# Reading a nanobody interface with a bacterial isomerase

The starting design was a 123-residue nanobody modelled against a mostly helical surface of bacterial (4S)-4-hydroxy-5-phosphonooxypentane-2,3-dione isomerase. All structures were computer-generated, and the effects on binding were predicted from them rather than measured.

Target sequence: MIVTLAFLDIKPESIDDFIAASRANAEASRQEPGVTRFDLTRQLDVPTNFTLVEEYQDVDAVEAHRTTDHYLTWKAAVEPMQATPRHSHRYEIL

Starting nanobody: EVQLLESGGGEVQPGGSLRLSCAASGFTLRFFAMSWYRQAPGKQREWVSTILGSGNTEYAESVKGRFTISRDNAKNTLYLQMSSLRAEDTAVYYCAKITFAPPNLPNSKPSYWGQGTLVTVKP

Modelled complex:
């Protein structure tokens, strides 16, 4: 099991569009065979900050996700919405 | 709730044109692959065309060069522009949402269907 946390800081004027794009990506990602969790979360204290909580069966599932139409569509849509470049880290579950 | 509402069907002469519409609600259309399917009397439902979230399009060989799939993201609506219509194009046409489109499968199984709109090309 691999967990990926992706951290995004979103321009205030793009928040509604970001949520719509990210909900669609999450809905599609949850239907991928190797994806066991895909949640859009918003920081309560800083409502322009979001975290994607993603869980995959293995690294092959992580790489497969990055080739999907829904991921590539999401990436293209949200990059201009980001106030700063997003970052992510991969974790193993102990 | 996902809803897909097709319209624009009707009777047309051979060589004519029609534009089908599919109004989508309950989701943002541009973020998903969307397809048209059709079912002629006595036949199985067949894939016609897909537009991916990226905007790339694919067509069944039988309709290439005659049909154009498109979308209007502001109206949340999918279109099928049909031209050079033939008697064999007579069918009920269905709009379909594809939640997950695996690579190299442009006719991936739809998650949701519309009710359909009838296109009749007169003999």
């Amino acid at each position: 099991m691999i967990v990926t946390l992706a951290f995004l800081d979103i321009k205030p004027e793009s928040i509604d569009d970001f949520i719509a794009a990210s909900r669609a990506n999450a809905e599609a990602s949850r239907q991928e065979p190797g994806v066991t969790r895909f949640d859009l979360t918003r920081q309560l204290d800083v409502p322009t900050n979001f975290t994607l909580v993603e869980e995959y069966q293995d690294v092959d599932a992580v790489e497969a996700h990055r080739t999907t139409d829904h991921y590539l569509t999401w990436k293209a849509a949200v990059e201009p919405m980001q106030a700063t470049p997003r970052h992510s880290h991969r974790y193993e579950i102990l | 709730e996902v809803q897909l509402l097709e319209s624009g069907g009707g009777e047309v002469q051979p060589g004519g044109s029609l534009r089908l519409s599919c109004a989508a609600s309950g989701f943002t259309l541009r973020f998903f692959a969307m397809s048209w399917y059709r079912q002629a009397p006595g036949k199985q439902r067949e894939w016609v065309s897909t537009i991916l979230g990226s905007g790339n399009t694919e067509y069944a060989e039988s309709v290439k060069g005659r049909f154009t799939i498109s979308r209007d993201n502001a109206k949340n609506t999918l279109y099928l522009q049909m031209s050079s219509l033939r008697a064999e194009d007579t069918a009920v046409y269905y709009c379909a949402k594809i939640t997950f489109a695996p690579p190299n499968l442009p006719n991936s199984k739809p998650s949701y269907w519309g009710q359909g709109t009838l296109v009749t090309v007169k003999p």

Residues are numbered sequentially along each chain, without an antibody numbering scheme.

All three binding loops reached the target. In CDR1, Phe31 lay across target Ala20, Ala21 and Ala24, while Phe32 met target Ala24 and Glu27. In CDR2, Leu52 rested against target Asp69, and Gly53 and Ser54 made backbone hydrogen bonds to that aspartate, with Ser54 also bonding to target Thr73. In CDR3, Lys97 formed a salt bridge with target Glu27, Thr99 lay against target Glu27, Ala28 and Gln31, and Phe100 sat among target Gln31, Glu32, Pro33 and His70.

Each mutant of the nanobody was made from, and compared with, the working design, meaning the best one up to that point.

## 1. Ser54 to Thr

Changing Ser54 to Thr in CDR2 gave a large predicted gain. Threonine kept the backbone hydrogen bonds to target Asp69 and Thr73, added a hydrogen bond to Asp69 and touched target Leu72. Its extra methyl group probably supplied nonpolar contact while the hydroxyl remained available for bonding. This mutant became the working design.

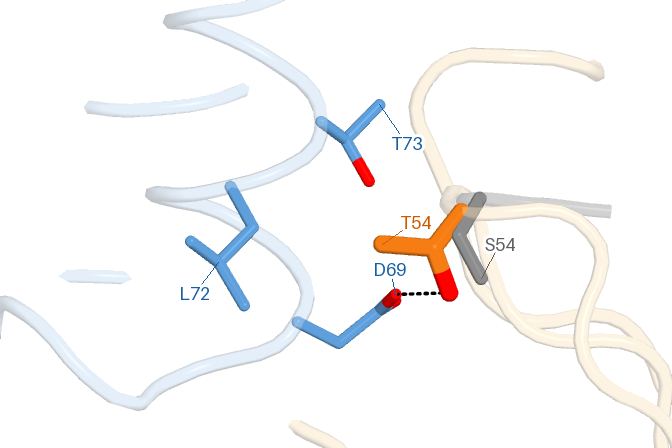
Ser54 to Thr, with the old side chain in gray, the new one in orange, and target Asp69, Leu72 and Thr73 in blue. Throughout, dashed lines are the polar contacts of just the one model drawn; the text counts only contacts that most of the models share.

## 2. Phe100 to Ser

Replacing Phe100 with Ser in CDR3 caused a large predicted loss. The ring had contacted target Gln31, Glu32, Pro33 and His70, a surface that a small polar side chain probably could not cover. The mutant could not be placed reliably, so its contacts were unknown.

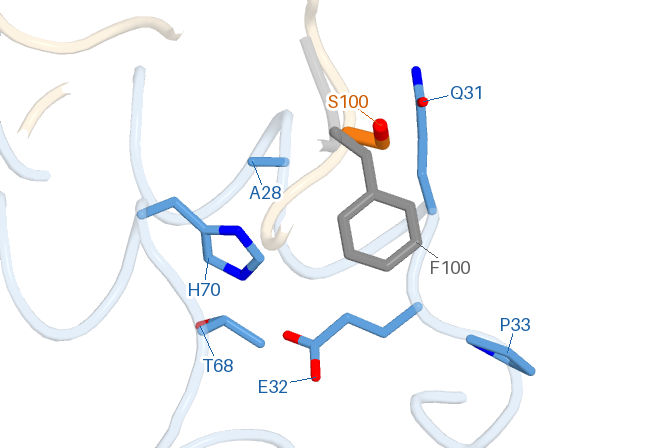
Phe100 to Ser, overlaid on the earlier pose near target Gln31, Glu32, Pro33 and His70.

## 3. Leu52 to Lys

Leu52 to Lys in CDR2 brought a large predicted loss. Leucine had rested against target Asp69, and although lysine offered an opposite charge, no dependable binding arrangement emerged. Nonpolar packing beside the CDR2 hydrogen bonds may have mattered more than a possible salt bridge.

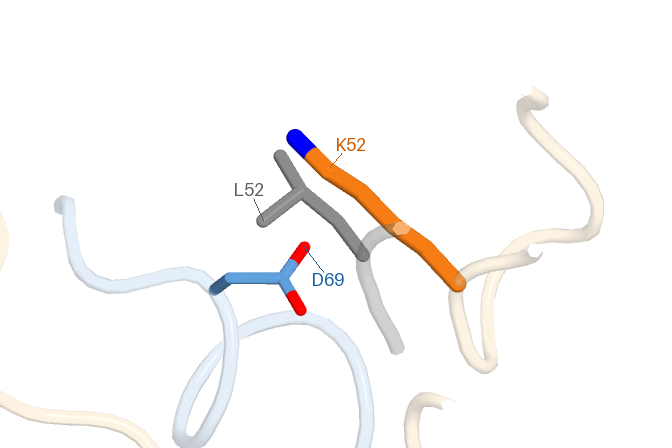
Leu52 to Lys beside target Asp69.

## 4. Thr99 to Tyr

Mutating Thr99 to Tyr in CDR3 produced a predicted loss. Tyrosine touched and hydrogen-bonded to target Gln31 but gave up threonine's contacts with target Glu27 and Ala28. In this background, the new bond apparently did not repay the lost packing, and Thr99 stayed.

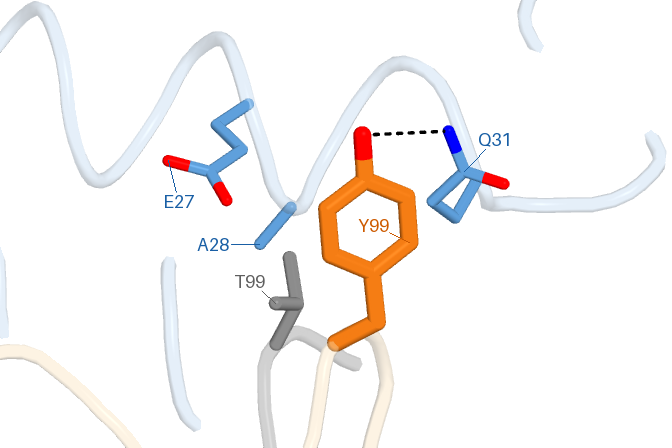
Thr99 to Tyr beside target Glu27, Ala28 and Gln31.

## 5. Phe31 to Met, Thr54 to Phe and Thr99 to Tyr

Combining Phe31 to Met, Thr54 to Phe and Thr99 to Tyr led to a large predicted loss. The mutations removed the ring from the target's alanine patch, took away the hydroxyl beside target Asp69 and repeated the change in mutant 4. The resulting complex was uncertain, and no single mutation could be blamed.

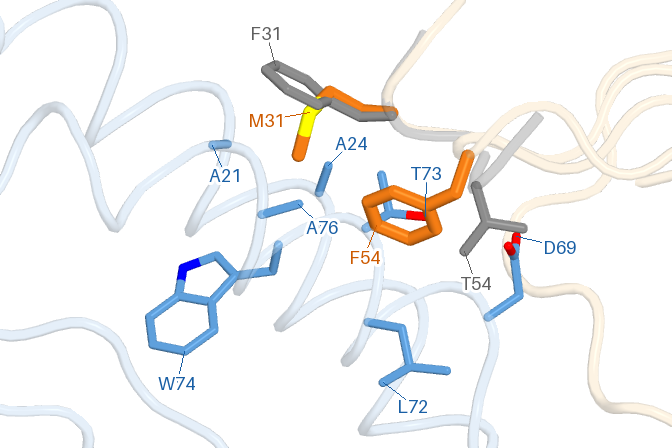
Thr54 to Phe and Phe31 to Met, overlaid on the earlier pose near target Ala21, Ala24, Asp69, Leu72 and Thr73.

## 6. Phe32 to Lys

With Phe32 changed to Lys in CDR1, the predicted loss was large. Lysine still touched target Ala24 but no longer met target Glu27, despite their opposite charges. Elsewhere, binder Phe31, Thr54 and Thr99 lost contact with target Ala24, Leu72 and Ala28, respectively. The ring therefore seemed to help seat all three loops.

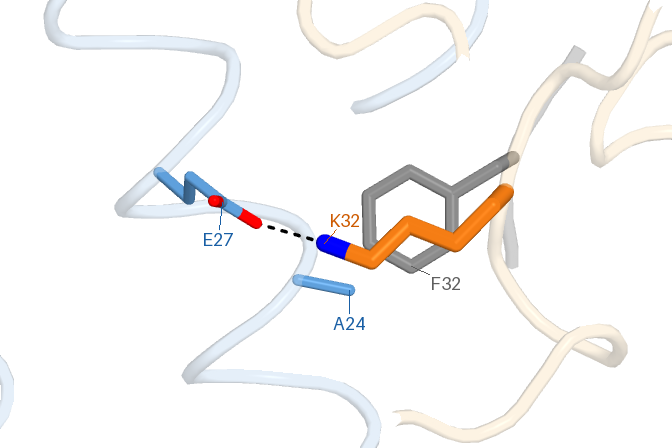
Phe32 to Lys beside target Ala24 and Glu27.

## 7. Gly53 to Lys

Gly53 to Lys in CDR2 resulted in a large predicted loss. Glycine had made a backbone hydrogen bond to target Asp69, whereas the mutant had no well-defined placement. Glycine allows close approach and unusual backbone angles, and a long side chain could have interfered with either.

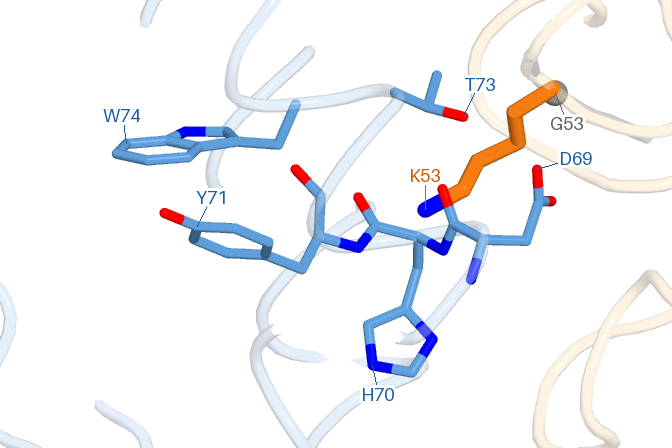
Gly53 to Lys, overlaid on the earlier pose near target Asp69, His70, Thr73 and Trp74.

## 8. Thr28 to Ile, Phe31 to Val and Phe32 to Lys

The CDR1 mutations Thr28 to Ile, Phe31 to Val and Phe32 to Lys together gave a large predicted loss. Thr28 had only grazed target Ala20, while the rings had covered the target helix from Ala20 to Glu27. No reliable interface was obtained. Lys32 had been harmful alone, so this mutant said little about its companions.

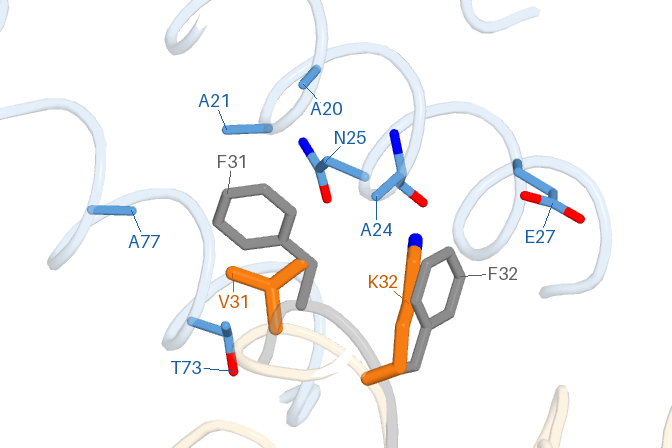
Phe31 to Val and Phe32 to Lys, overlaid on the earlier pose near target Ala20, Ala21, Ala24 and Glu27.

## 9. Phe100 to Thr

Exchanging Phe100 for Thr caused a large predicted loss. As with serine, the model could not settle on a binding position. Threonine's additional methyl group was apparently no substitute for a ring reaching from target Gln31 to His70.

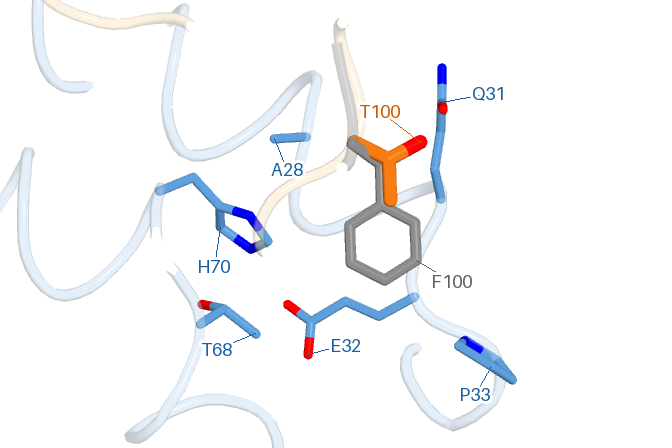
Phe100 to Thr, overlaid on the earlier pose near target Gln31, Glu32, Pro33 and His70.

## 10. Phe100 to Tyr

Phe100 to Tyr left predicted binding essentially unchanged. Tyrosine preserved the contacts with target Gln31, Glu32, Pro33 and His70, and its hydroxyl added no bond to the target. Alongside serine and threonine, this suggested that the ring was what counted. The working design kept Phe100.

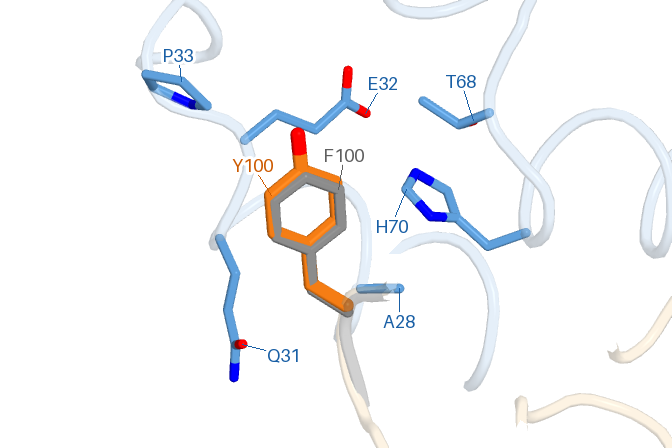
Phe100 to Tyr among target Gln31, Glu32, Pro33 and His70.

## 11. Thr28 to Val, Leu52 to Lys and Thr99 to Ala

For Thr28 to Val, Leu52 to Lys and Thr99 to Ala, the outcome was a large predicted loss. The new contacts could not be established. Lys52, facing target Asp69, may have been enough to explain the result, given mutant 3. Any cost of altering peripheral Thr28, or of shortening Thr99 beside target Glu27, Ala28 and Gln31, was hidden.

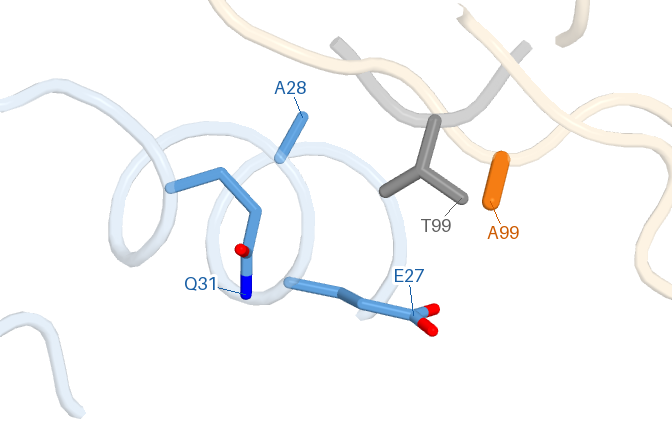
Thr99 to Ala beside target Glu27, Ala28 and Gln31.

## 12. Phe32 to Tyr

Changing Phe32 to Tyr yielded a predicted gain. The ring stayed against target Ala24, and the residue now hydrogen-bonded to target Glu27, plausibly helping by adding a donor while preserving aromatic shape. The gain came although binder Lys97 lost its salt bridge to that glutamate, Phe31 left target Ala24, and Phe100 left target Pro33. Tyr32 joined Thr54 in the working design.

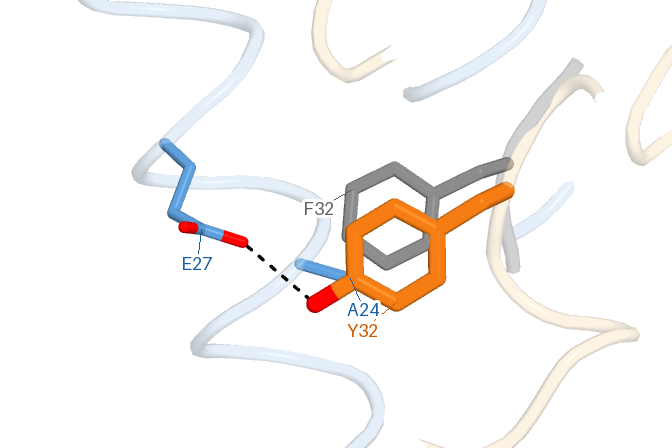
Phe32 to Tyr beside target Ala24 and Glu27.

## 13. Phe31 to Gln

Phe31 to Gln in CDR1 produced a large predicted loss. In the working design, phenylalanine spanned target Ala20, Ala21 and Ala77, whereas glutamine reached only target Ala21 and Ala24. Alanine side chains offer an amide no hydrogen-bond partner, so this patch probably suited a broad nonpolar ring better.

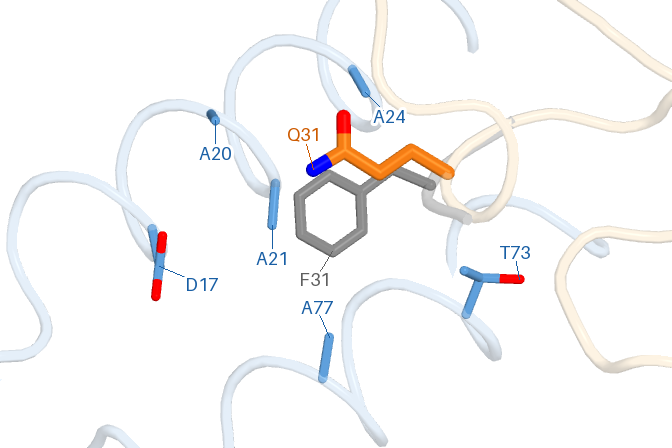
Phe31 to Gln near target Ala20, Ala21, Ala24 and Ala77.

## 14. Thr99 to Ile

Replacing Thr99 with Ile made no appreciable difference to predicted binding. Both of these branched side chains lay against target Glu27 and Ala28, suggesting that threonine's hydroxyl contributed little. The mutation was not carried forward.

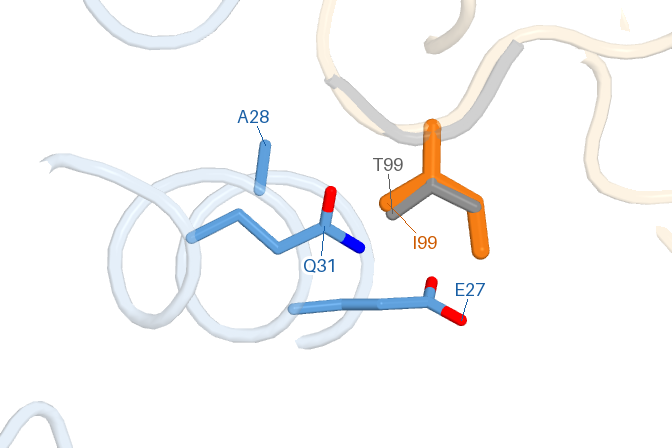
Thr99 to Ile beside target Glu27, Ala28 and Gln31.

## 15. Thr28 to Gln, Thr99 to Tyr and Ser111 to Asp

Together, Thr28 to Gln, Thr99 to Tyr and Ser111 to Asp gave a predicted gain, and all three entered the working design. Neither Thr28 in CDR1 nor Ser111 in CDR3 had held a steady target contact. Gln28 now hydrogen-bonded to target Asp17, while Asp111 sat near target Glu27, a normally unfavorable pairing of like charges. Tyr99 lay against target Glu27 and Gln31, where threonine had met Glu27 and Ala28.

Unmutated binder residues also responded. Arg30 gained a salt bridge to target Asp17, Lys109 hydrogen-bonded to target Gln31, Phe100 traded target Glu32 for Ala28, and Tyr32 lost its bond to target Glu27. The new bonds may have outweighed the costs, but no mutation could be credited alone. Tyr99 had been unfavorable in mutant 4, so either its setting changed its effect or its companions compensated.

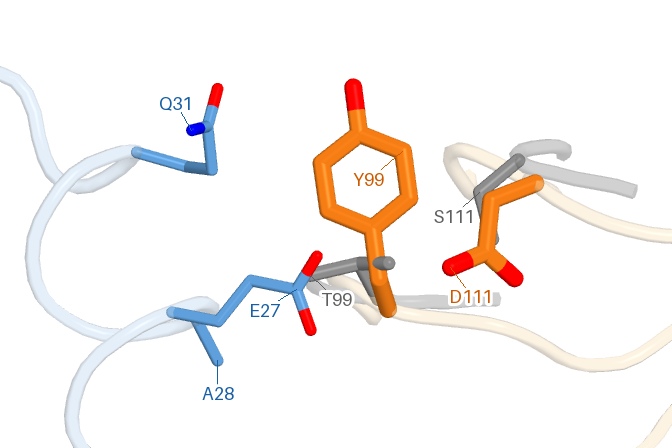
Thr99 to Tyr and Ser111 to Asp near target Glu27, Ala28 and Gln31.

## 16. Tyr32 to Trp, Leu52 to Trp and Lys109 to His

Combining Tyr32 to Trp, Leu52 to Trp and Lys109 to His brought a large predicted loss. Trp32 touched target Glu27 as well as Ala24, Trp52 remained against target Asp69, and His109 lacked lysine's bond to target Gln31.

Binder Tyr99 gained a hydrogen bond to target Glu27, and binder Asp111 no longer sat close to that charge. Phe100 exchanged target Ala28 for Glu32 and Pro33. These contacts did not explain so large a loss, though the bulky tryptophans may have fitted poorly.

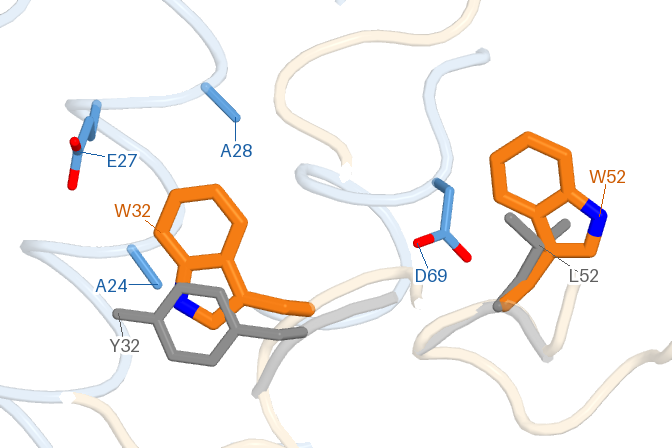
Tyr32 to Trp and Leu52 to Trp near target Ala24, Glu27, Ala28 and Asp69.

## 17. Lys109 to Leu

Lys109 to Leu in CDR3 was predicted to be roughly neutral. Leucine only brushed target Gln31, to which lysine had hydrogen-bonded. That bond thus appeared dispensable, making its removal an unlikely explanation for mutant 16. Lys109 was retained.

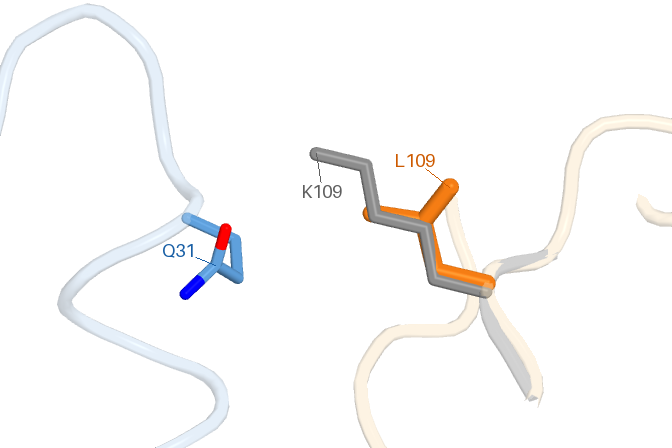
Lys109 to Leu beside target Gln31.

## 18. Phe31 to Arg

When Phe31 was changed to Arg, a large predicted loss followed. Phenylalanine had covered target Ala20, Ala21 and Ala77, and the mutant could not be positioned with confidence. As with glutamine, a polar side chain probably matched these methyl groups poorly, and burying a charge would have added a further cost.

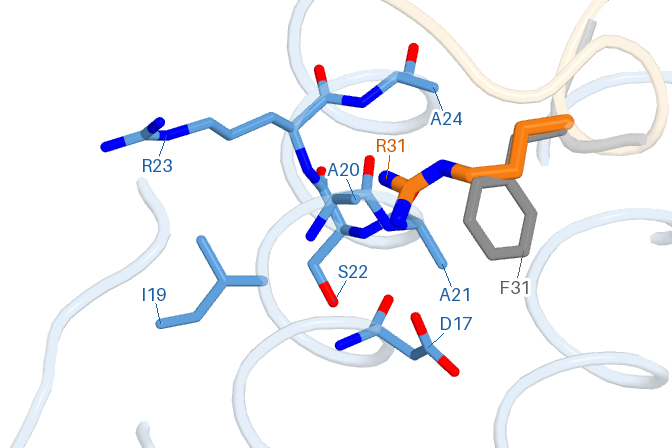
Phe31 to Arg, overlaid on the earlier pose near target Asp17, Ala20, Ala21 and Ala24.

## The final design and what the target favored

Mutant 15 was the best overall, with a large predicted gain over the start. It carried Thr28 to Gln, Phe32 to Tyr, Ser54 to Thr, Thr99 to Tyr and Ser111 to Asp.

Final nanobody: EVQLLESGGGEVQPGGSLRLSCAASGFQLRFYAMSWYRQAPGKQREWVSTILGTGNTEYAESVKGRFTISRDNAKNTLYLQMSSLRAEDTAVYYCAKIYFAPPNLPNSKPDYWGQGTLVTVKP

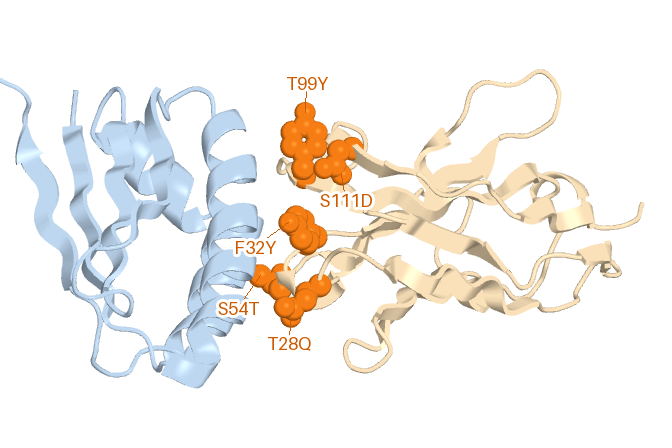
The whole final complex, with the target in pale blue, the binder in pale orange, and side chains that differ from the start as orange spheres.

The predictions favored aromatic side chains at three binder positions: Phe at 31 over the target's alanine patch, Tyr ahead of Phe at 32 beside target Ala24, and Phe or Tyr at 100 against target Gln31 and His70. Around target Asp69, Leu72 and Thr73, they favored a close-fitting CDR2 with nonpolar Leu52, tiny Gly53 and a Thr54 able both to pack and to hydrogen-bond.

Other binder positions were more permissive. Position 99 accepted Thr or Ile, with Tyr favored only as part of one combination, and 109 accepted Lys or Leu. Polar contacts from binder Gln28 and Arg30 to target Asp17 accompanied a predicted gain, although their contribution was never isolated.

The predictions disfavored small polar residues at binder position 100, polar or charged ones at 31, and lysine at 32, 52 or 53. Even beside the target's acidic residues, they favored preserving shape and packing over adding a positive charge.